# Designing a minibinder for a bacterial DUF1643 protein

The target is a bacterial DUF1643 domain-containing protein.

Target sequence: MEWIYENSEDNKCRYVLGIEGKNPLLCFGVNPSTAEAGVLDNTMKSVDRIAKNSGYDSWIMLNLYPQRATNPNDMDLNMNEKIFEENLKWIRKTICNGKFDIWAAWGTLIEKRGYLWDSLRAIVEIVESNNCRWISFGKKTKYGHPHHPLFLRADEKYEEFDIYKYVK

Starting binder sequence: SLEAELKARLDEDTFYAAMMIDDDDEILNLLRVHYENQAGDNGQKNLHFSAAEEAAAEAAIAKTFAELQELKRQQ

Structure prediction before any mutation:
């Protein structure tokens, strides 16, 4: 198993976590928690199960915002533009020249900070300029958000996700 | 502390997801998925549960839910 792992030098940010493969499922959550190369948390175990059950051989976890914060209240109150731009750099690099299914998986947590919507809009532009497709698994939350992986069983089915209707 | 016990039982990610949600049905679903996935991680591939396993899971869910609600009330 070959890990993909990109973090900041102080480990306060994680930009990319994944497993190398030929048909990876790309996944967007809000922000990283504790998982790193070789150490999966329950969120990443769910991502692994769902990707494998859906016919992907690997996965790559990306974030709307790269700050490690397990408690959502610890997320920056205002966007840190330096780590925001570094996060977009890693997203562009990961998607570059690829044809990917992009799994929207941020859940209700996207509502925690206004700048998360700005992050999502920037990411949608990056994905739009590449040959990618947005998907989600299972039903939407009460407020119409794609579910976070912790809410999904291993046998959930995906559907196309109309990101352009969602971000309006 | 109750917080520490819940974090150990659920891991921190699941704990904070449960604490953020106000909708009881969404919390209960989160807990059901948690215990179902925990059983699968312990070797159950088809996710079929006996009646005894289902009863134990429902008891664990009910206990955890009540403790989460108590912790929320304290905050």
């Amino acid at each position: 198993m070959e890990w993909i792992y990109e973090n900041s030098e102080d480990n306060k940010c994680r930009y990319v976590l994944g497993i190398e493969g030929k048909n990876p499922l790309l996944c967007f959550g809000v922000n990283p928690s504790t998982a790193e190369a070789g150490v999966l948390d329950n969120t990443m175990k769910s991502v692994d199960r769902i990707a494998k059950n859906s016919g992907y051989d690997s996965w790559i976890m990306l974030n709307l915002y790269p700050q490690r914060a397990t408690n959502p209240n610890d997320m920056d109150l205002n966007m840190n533009e330096k780590i925001f731009e570094e996060n977009l750099k890693w997203i562009r690099k990961t998607i570059c020249n690829g044809k990917f299914d992009i799994w929207a998986a941020w859940g209700t947590l996207i509502e925690k900070r206004g700048y998360l919507w700005d992050s999502l809009r920037a990411i949608v532009e990056i994905v739009e300029s590449n040959n990618c497709r947005w998907i989600s698994f299972g039903k939407k939350t009460k407020y119409g958000h794609p579910h976070h992986p912790l809410f999904l069983r291993a046998d959930e089915k995906y559907e196309e996700f109309d990101i352009y209707k969602y971000v309006k | 502390s109750l917080e520490a016990e819940l974090k150990a039982r659920l891991d921190e990610d699941t704990f904070y997801a449960a604490m953020m949600i106000d909708d009881d049905d969404e919390i209960l679903n989160l807990l059901r998925v948690h215990y179902e996935n925990q059983a699968g991680d312990n070797g159950q591939k088809n996710l079929h549960f006996s009646a005894a396993e289902e009863a134990a899971a429902e008891a664990a869910i009910a206990k955890t839910f009540a403790e989460l609600q108590e912790l929320k009330r304290q905050q």

All structures and binding effects described here are computed predictions rather than measurements.

## Helices 2 and 3 around the target's Phe151 loop

Trial 1. What happens on changing binder asparagine 29 to glutamine? In helix 3, Asn29 only grazes target Phe151.

Result: The change is predicted to be beneficial and gives the new running best. Gln29 hydrogen-bonds to the backbone of target Phe151, probably because an extra methylene brings its amide within reach.

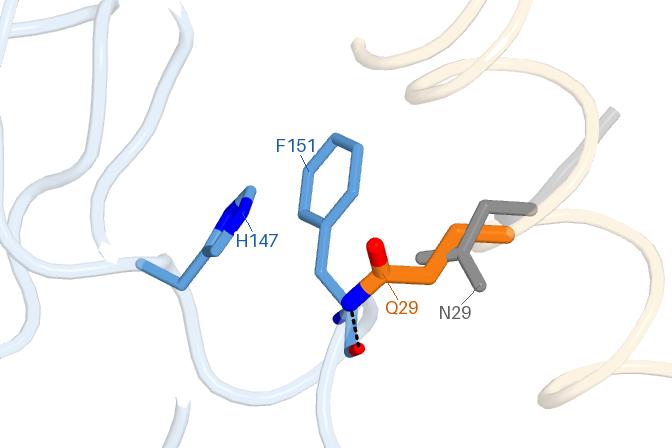
Asparagine 29 to glutamine near target His147 and Phe151, with the old side chain gray, the new one orange and target residues blue. Throughout, dashed lines are the polar contacts of just the one model drawn; a bond that most other predictions lack is treated as absent in the text.

Trial 2. What about changing glutamate 26 to arginine and aspartate 41 to asparagine, both in helix 3? Binder Glu26 lies against target Thr141 and His147 and hydrogen-bonds to the Lys142 backbone. Binder Asp41 forms a salt bridge with target Arg49.

Result: The pair ranks worse and is dropped. Arg26 hydrogen-bonds to target His147 and touches Phe151, while Asn41 has no lasting contact. Removing negative charges near the target's lysine and arginine may explain the loss.

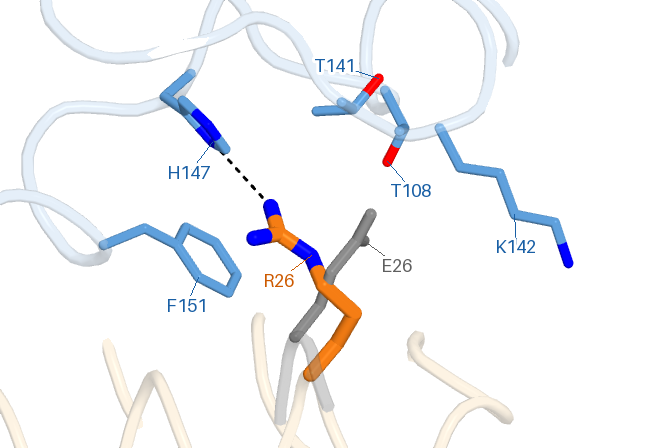
Glutamate 26 to arginine beside target Thr141, Lys142, His147 and Phe151.

Trial 3. How does the binder respond to methionine 20 to isoleucine with glutamine 29 to tyrosine? Met20, in helix 2, rests on target Pro72 and Leu109, and Gln29 bonds to the target's Phe151 backbone.

Result: Predicted affinity decreases sharply, so neither change stays. Ile20 touches only target Pro72. Tyr29 meets target Phe151 and hydrogen-bonds to Arg153, but gives up the backbone bond. Either change could be responsible.

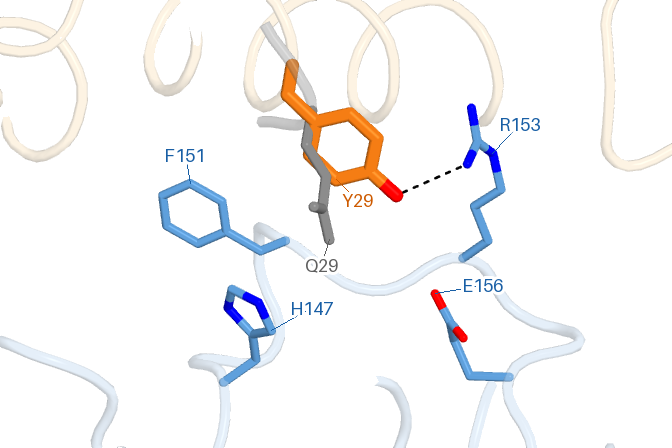
Glutamine 29 to tyrosine near target Phe151 and Arg153.

Trial 4. What does methionine 20 to phenylalanine do alone, at the same contact with target Pro72 and Leu109?

Result: It is predicted to be neutral, and Met20 stays. The ring sits against target Thr108, Leu109 and Lys112, apparently trading one patch of contact for a comparable one.

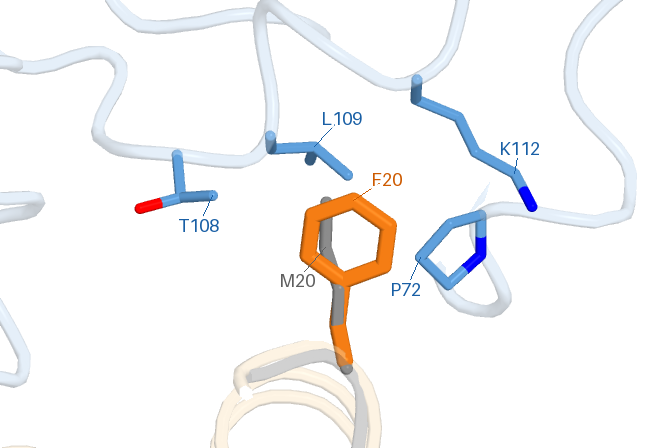
Methionine 20 to phenylalanine among target Pro72, Thr108, Leu109 and Lys112.

Trial 5. What follows from aspartate 22 to leucine with leucine 30 to lysine? Asp22, in a binder loop, hydrogen-bonds to target Tyr143. Leu30, in helix 3, nestles against target Leu150 and Phe151.

Result: The calculation disfavors the pair, which is set aside. Leu22 finds no stable partner, and Lys30 retains only target Phe151. A charge probably suits this nonpolar patch poorly, though the lost hydrogen bond may also matter.

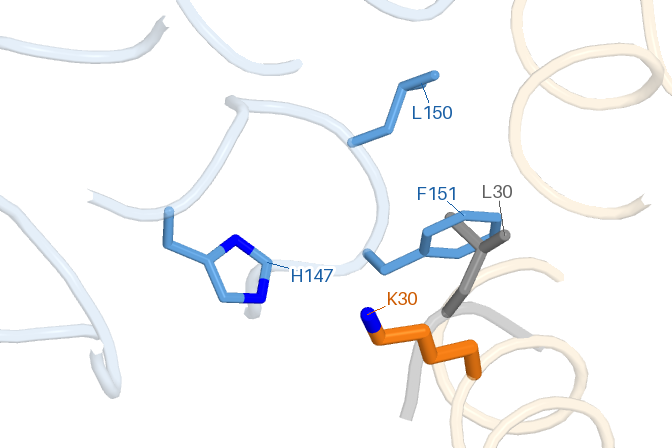
Leucine 30 to lysine beside target His147, Leu150 and Phe151.

Trial 6. How does glutamine 29 to phenylalanine fare? It replaces the binder amide that bonds to the target's Phe151 backbone.

Result: This is predicted to weaken binding, so Gln29 remains. Phe29 leans on target Phe151, but its side chain cannot supply the hydrogen bond, which seems more valuable here than aromatic contact.

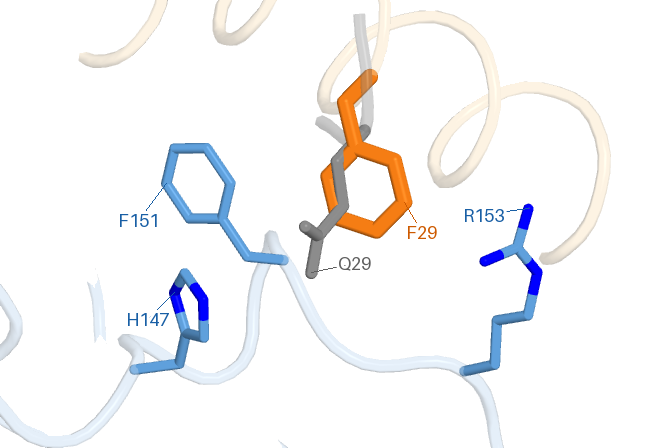
Glutamine 29 to phenylalanine near target His147, Phe151 and Arg153.

## Helix 2, its flanking loops and the far end of helix 3

Trial 7. What is the effect of aspartate 11 to leucine with valine 33 to aspartate? Binder loop residue Asp11 hydrogen-bonds to target Asn42, and Val33 in helix 3 touches target Leu152.

Result: The variant ranks far worse and is discarded. The binder cannot be placed reliably, so contacts offer no explanation. A carboxylate beside target Leu152 could be costly, but neither change is tested alone.

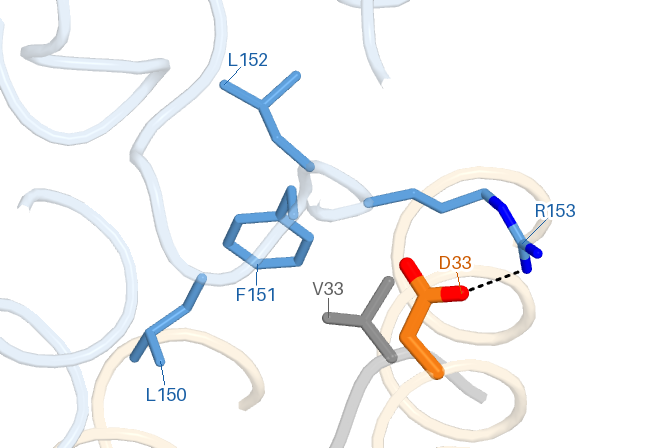
Valine 33 to aspartate with target Leu150, Phe151, Leu152 and Arg153.

Trial 8. What about tyrosine 16 to threonine with aspartate 41 to glutamine? Tyr16, in helix 2, spans target Thr70, Asn71 and Pro72, while binder Asp41 pairs with target Arg49.

Result: The pair is predicted to be strongly deleterious and is not kept. Thr16 reaches only target Thr70, and Gln41 makes no persistent contact. Shorter reach and the missing salt bridge may both contribute.

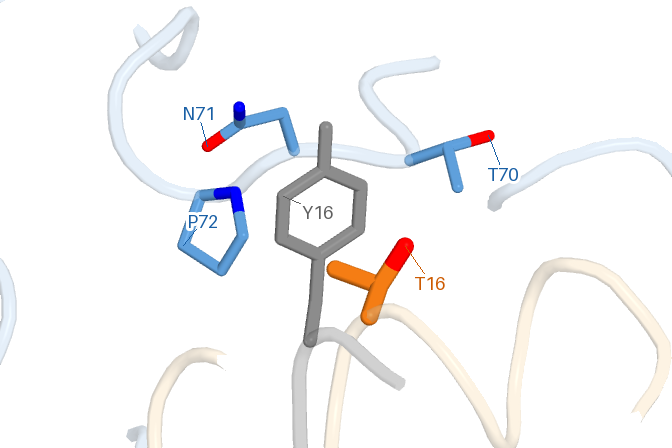
Tyrosine 16 to threonine beside target Thr70, Asn71 and Pro72.

Trial 9. How do aspartate 11 to glycine and isoleucine 21 to glutamate fare together? In the loops flanking helix 2, Asp11 hydrogen-bonds to target Asn42 and Ile21 rests on target Phe151.

Result: Predicted affinity increases, and both changes enter the running best. Gly11 merely brushes target Asn42, as Glu21 does target Thr108 and Phe151, so their own contacts do not explain the gain. Among shifts elsewhere, binder Leu10 gains a backbone hydrogen bond to target Asn42, and binder Glu12 meets target Thr70. Glycine may let the loop settle differently, but its effect cannot be separated from the glutamate's.

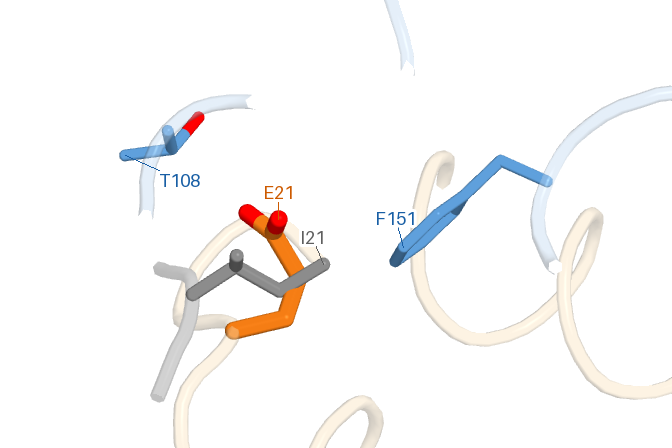
Isoleucine 21 to glutamate near target Thr108 and Phe151.

## Helix 3 and the target's arginines

Trial 10. What comes of leucine 30 to isoleucine with glutamate 36 to tryptophan? Binder Leu30 contacts target Leu150 and Phe151, and binder Glu36 forms a salt bridge with target Arg153.

Result: The design ranks worse, leaving the running best unchanged. Ile30 keeps the same partners, but Trp36 holds on to nothing, and the bridge from binder Asp41 to target Arg49 also disappears. Lost charge pairing is the likelier cause.

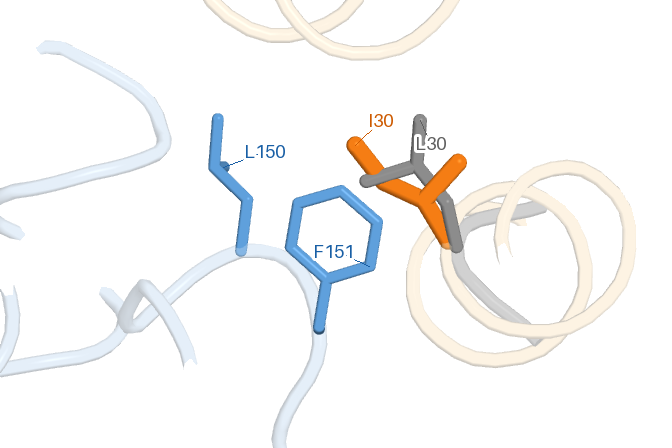
Leucine 30 to isoleucine against target Leu150 and Phe151.

Trial 11. What happens on changing glycine 40 to leucine? This helix 3 position has no consistent contact with the target.

Result: The calculation favors the change, which joins the running best. Leu40 lies against target Arg49, which binder Asn37 no longer touches, and binder Leu47 now meets target Arg153 and Asp155. Leucine plausibly covers the nonpolar stem of Arg49 and supports the helix better than glycine.

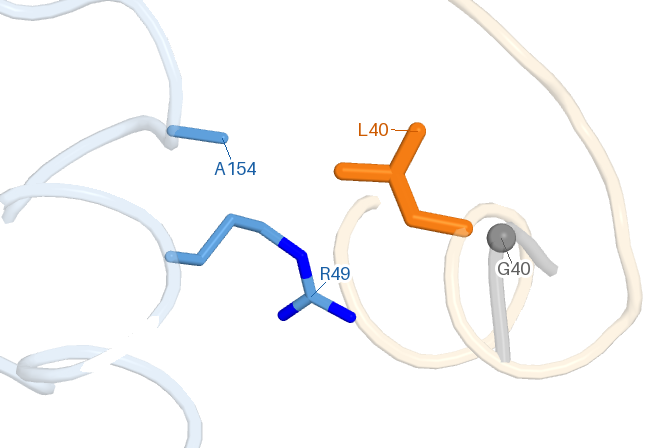
Glycine 40 to leucine near target Arg49 and Ala154.

## Helix 2 between the target's Phe151 and Thr70 loops

Trial 12. What does alanine 17 to glycine do? The methyl group of binder Ala17 touches target Phe151.

Result: The design ranks about the same, and Ala17 stays. Gly17 scarcely reaches target Phe151, and binder Leu30 loses contact with target Leu150, suggesting that neither contact is decisive.

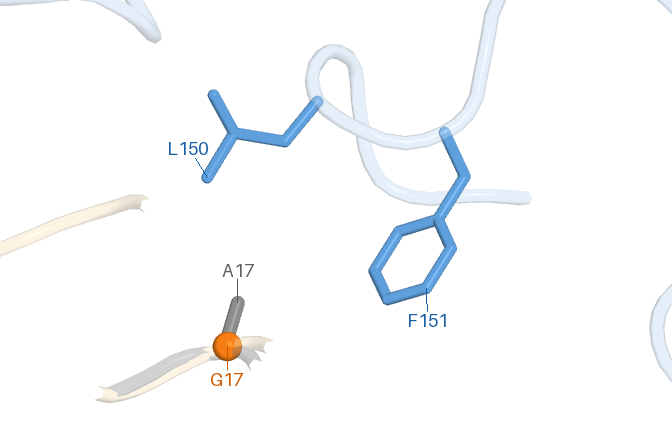
Alanine 17 to glycine beside target Leu150 and Phe151.

Trial 13. What if tyrosine 16 to threonine is combined with leucine 30 to lysine? Binder Tyr16 covers target Thr70, Asn71 and Pro72, and binder Leu30 covers target Leu150 and Phe151.

Result: The pair is predicted to weaken binding greatly and is dropped. Thr16 retains only target Thr70, Lys30 retains only target Phe151, and binder Glu26 loses its hold on target His147. Disturbing both patches together probably accounts for the large decline.

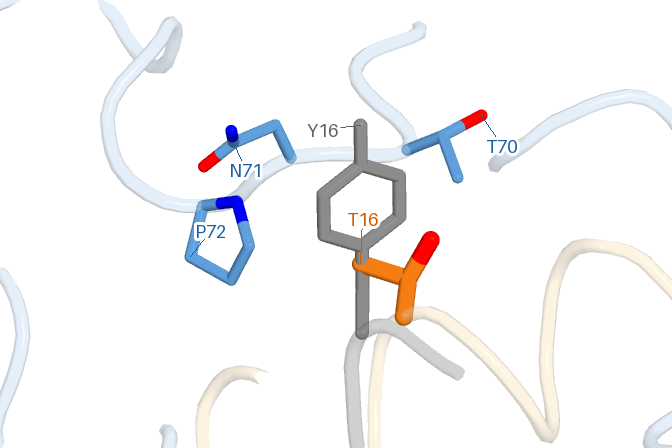
Tyrosine 16 to threonine with target Thr70, Asn71 and Pro72.

Trial 14. How about glutamate 12 to tyrosine with tyrosine 16 to glutamine? Both original binder residues touch target Thr70, and Tyr16 extends to target Asn71 and Pro72.

Result: Predicted affinity is essentially unchanged, and neither change is adopted. Tyr12 still meets target Thr70, while Gln16 reaches target Thr70 and Asn71. The contact between position 16 and target Pro72 may be dispensable.

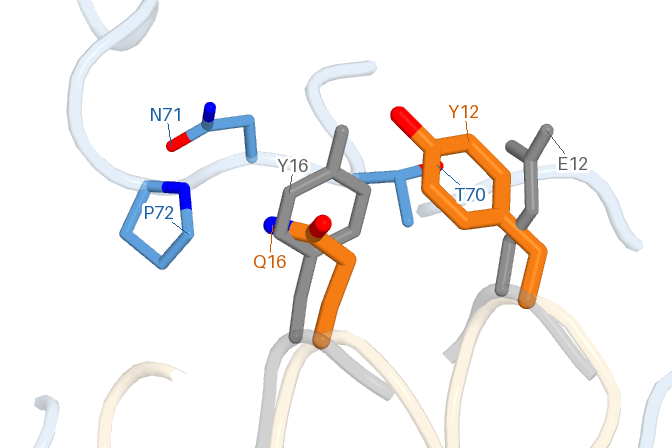
Tyrosine 16 to glutamine and glutamate 12 to tyrosine near target Thr70, Asn71 and Pro72.

Trial 15. What follows from glutamate 12 to aspartate, which shortens a binder side chain resting on target Thr70?

Result: The change is predicted to be neutral, so Glu12 remains. Asp12 only skims target Thr70, which suggests that this contact contributes little.

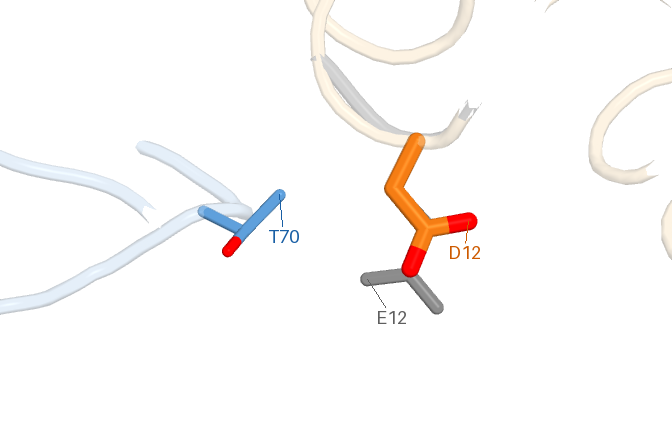
Glutamate 12 to aspartate beside target Thr70.

Trial 16. How does tyrosine 16 to histidine affect the binder where it spans target Thr70, Asn71 and Pro72?

Result: The calculation shows no clear preference, and Tyr16 stays. The smaller ring still reaches target Thr70 and Asn71, which appears sufficient.

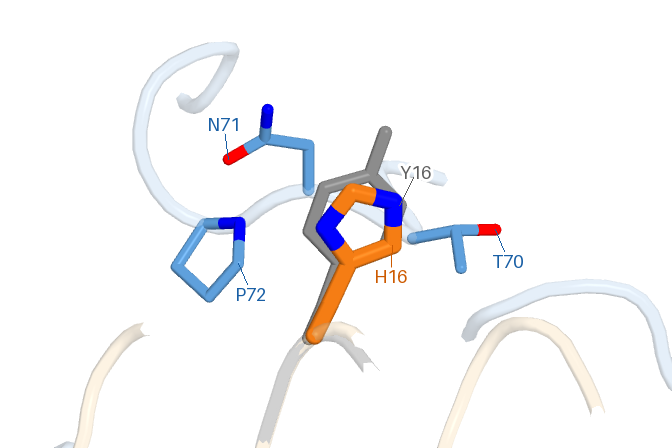
Tyrosine 16 to histidine near target Thr70, Asn71 and Pro72.

Trial 17. What does tyrosine 16 to glutamine do alone, facing the same target stretch from Thr70 to Pro72?

Result: It ranks about level with the running best, which stands. Gln16 keeps contact with target Thr70 and Asn71, implying that reach matters more here than an aromatic ring.

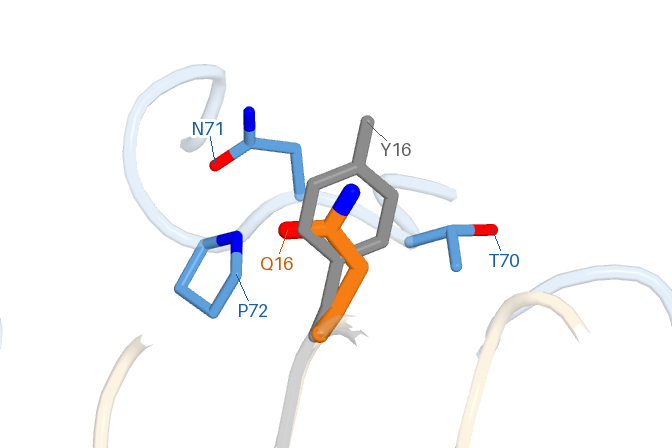
Tyrosine 16 to glutamine beside target Thr70, Asn71 and Pro72.

## The whole interface

The overall best design comes from trial 11 and ranks far better than the start, with a confidently predicted interface. It carries aspartate 11 to glycine, isoleucine 21 to glutamate, asparagine 29 to glutamine and glycine 40 to leucine.

Final binder sequence: SLEAELKARLGEDTFYAAMMEDDDDEILQLLRVHYENQALDNGQKNLHFSAAEEAAAEAAIAKTFAELQELKRQQ

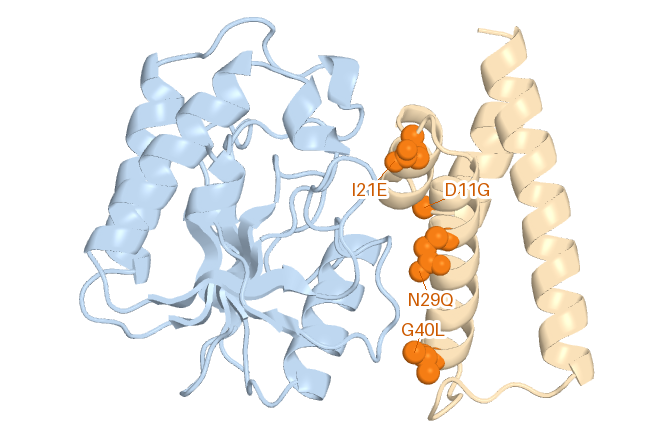
The final complex, with the target pale blue, the binder pale orange and side chains that differ from the start as orange spheres.

Along binder helix 3, the predictions favor nonpolar side chains flanked by acidic ones. Leu30 and Val33 cover the target loop from Leu150 to Arg153, and Leu40 lies on target Arg49. Binder Asp23, Glu36 and Asp41 pair with target Lys142, Arg153 and Arg49, respectively, while binder Glu26 bonds to target His147. Single changes give the clearest support to leucine at 40 and to an amide at 29 long enough to reach the target's Phe151 backbone.

In helix 2, binder Asp13 hydrogen-bonds to target Asn42 and Thr43, though no trial tests it. The predictions favor a side chain at 16 that reaches target Asn71, as tyrosine, histidine and glutamine do. Binder positions 12 and 17 tolerate the changes tried, position 20 accepts phenylalanine, and Gly11 and Glu21 are favored as a pair.

The predictions argue against an aromatic ring at binder position 29. With less certainty, because these changes come only in pairs, they also disfavor threonine at 16, a charge at 30 or 33, and removing the acidic side chains at 26, 36 or 41.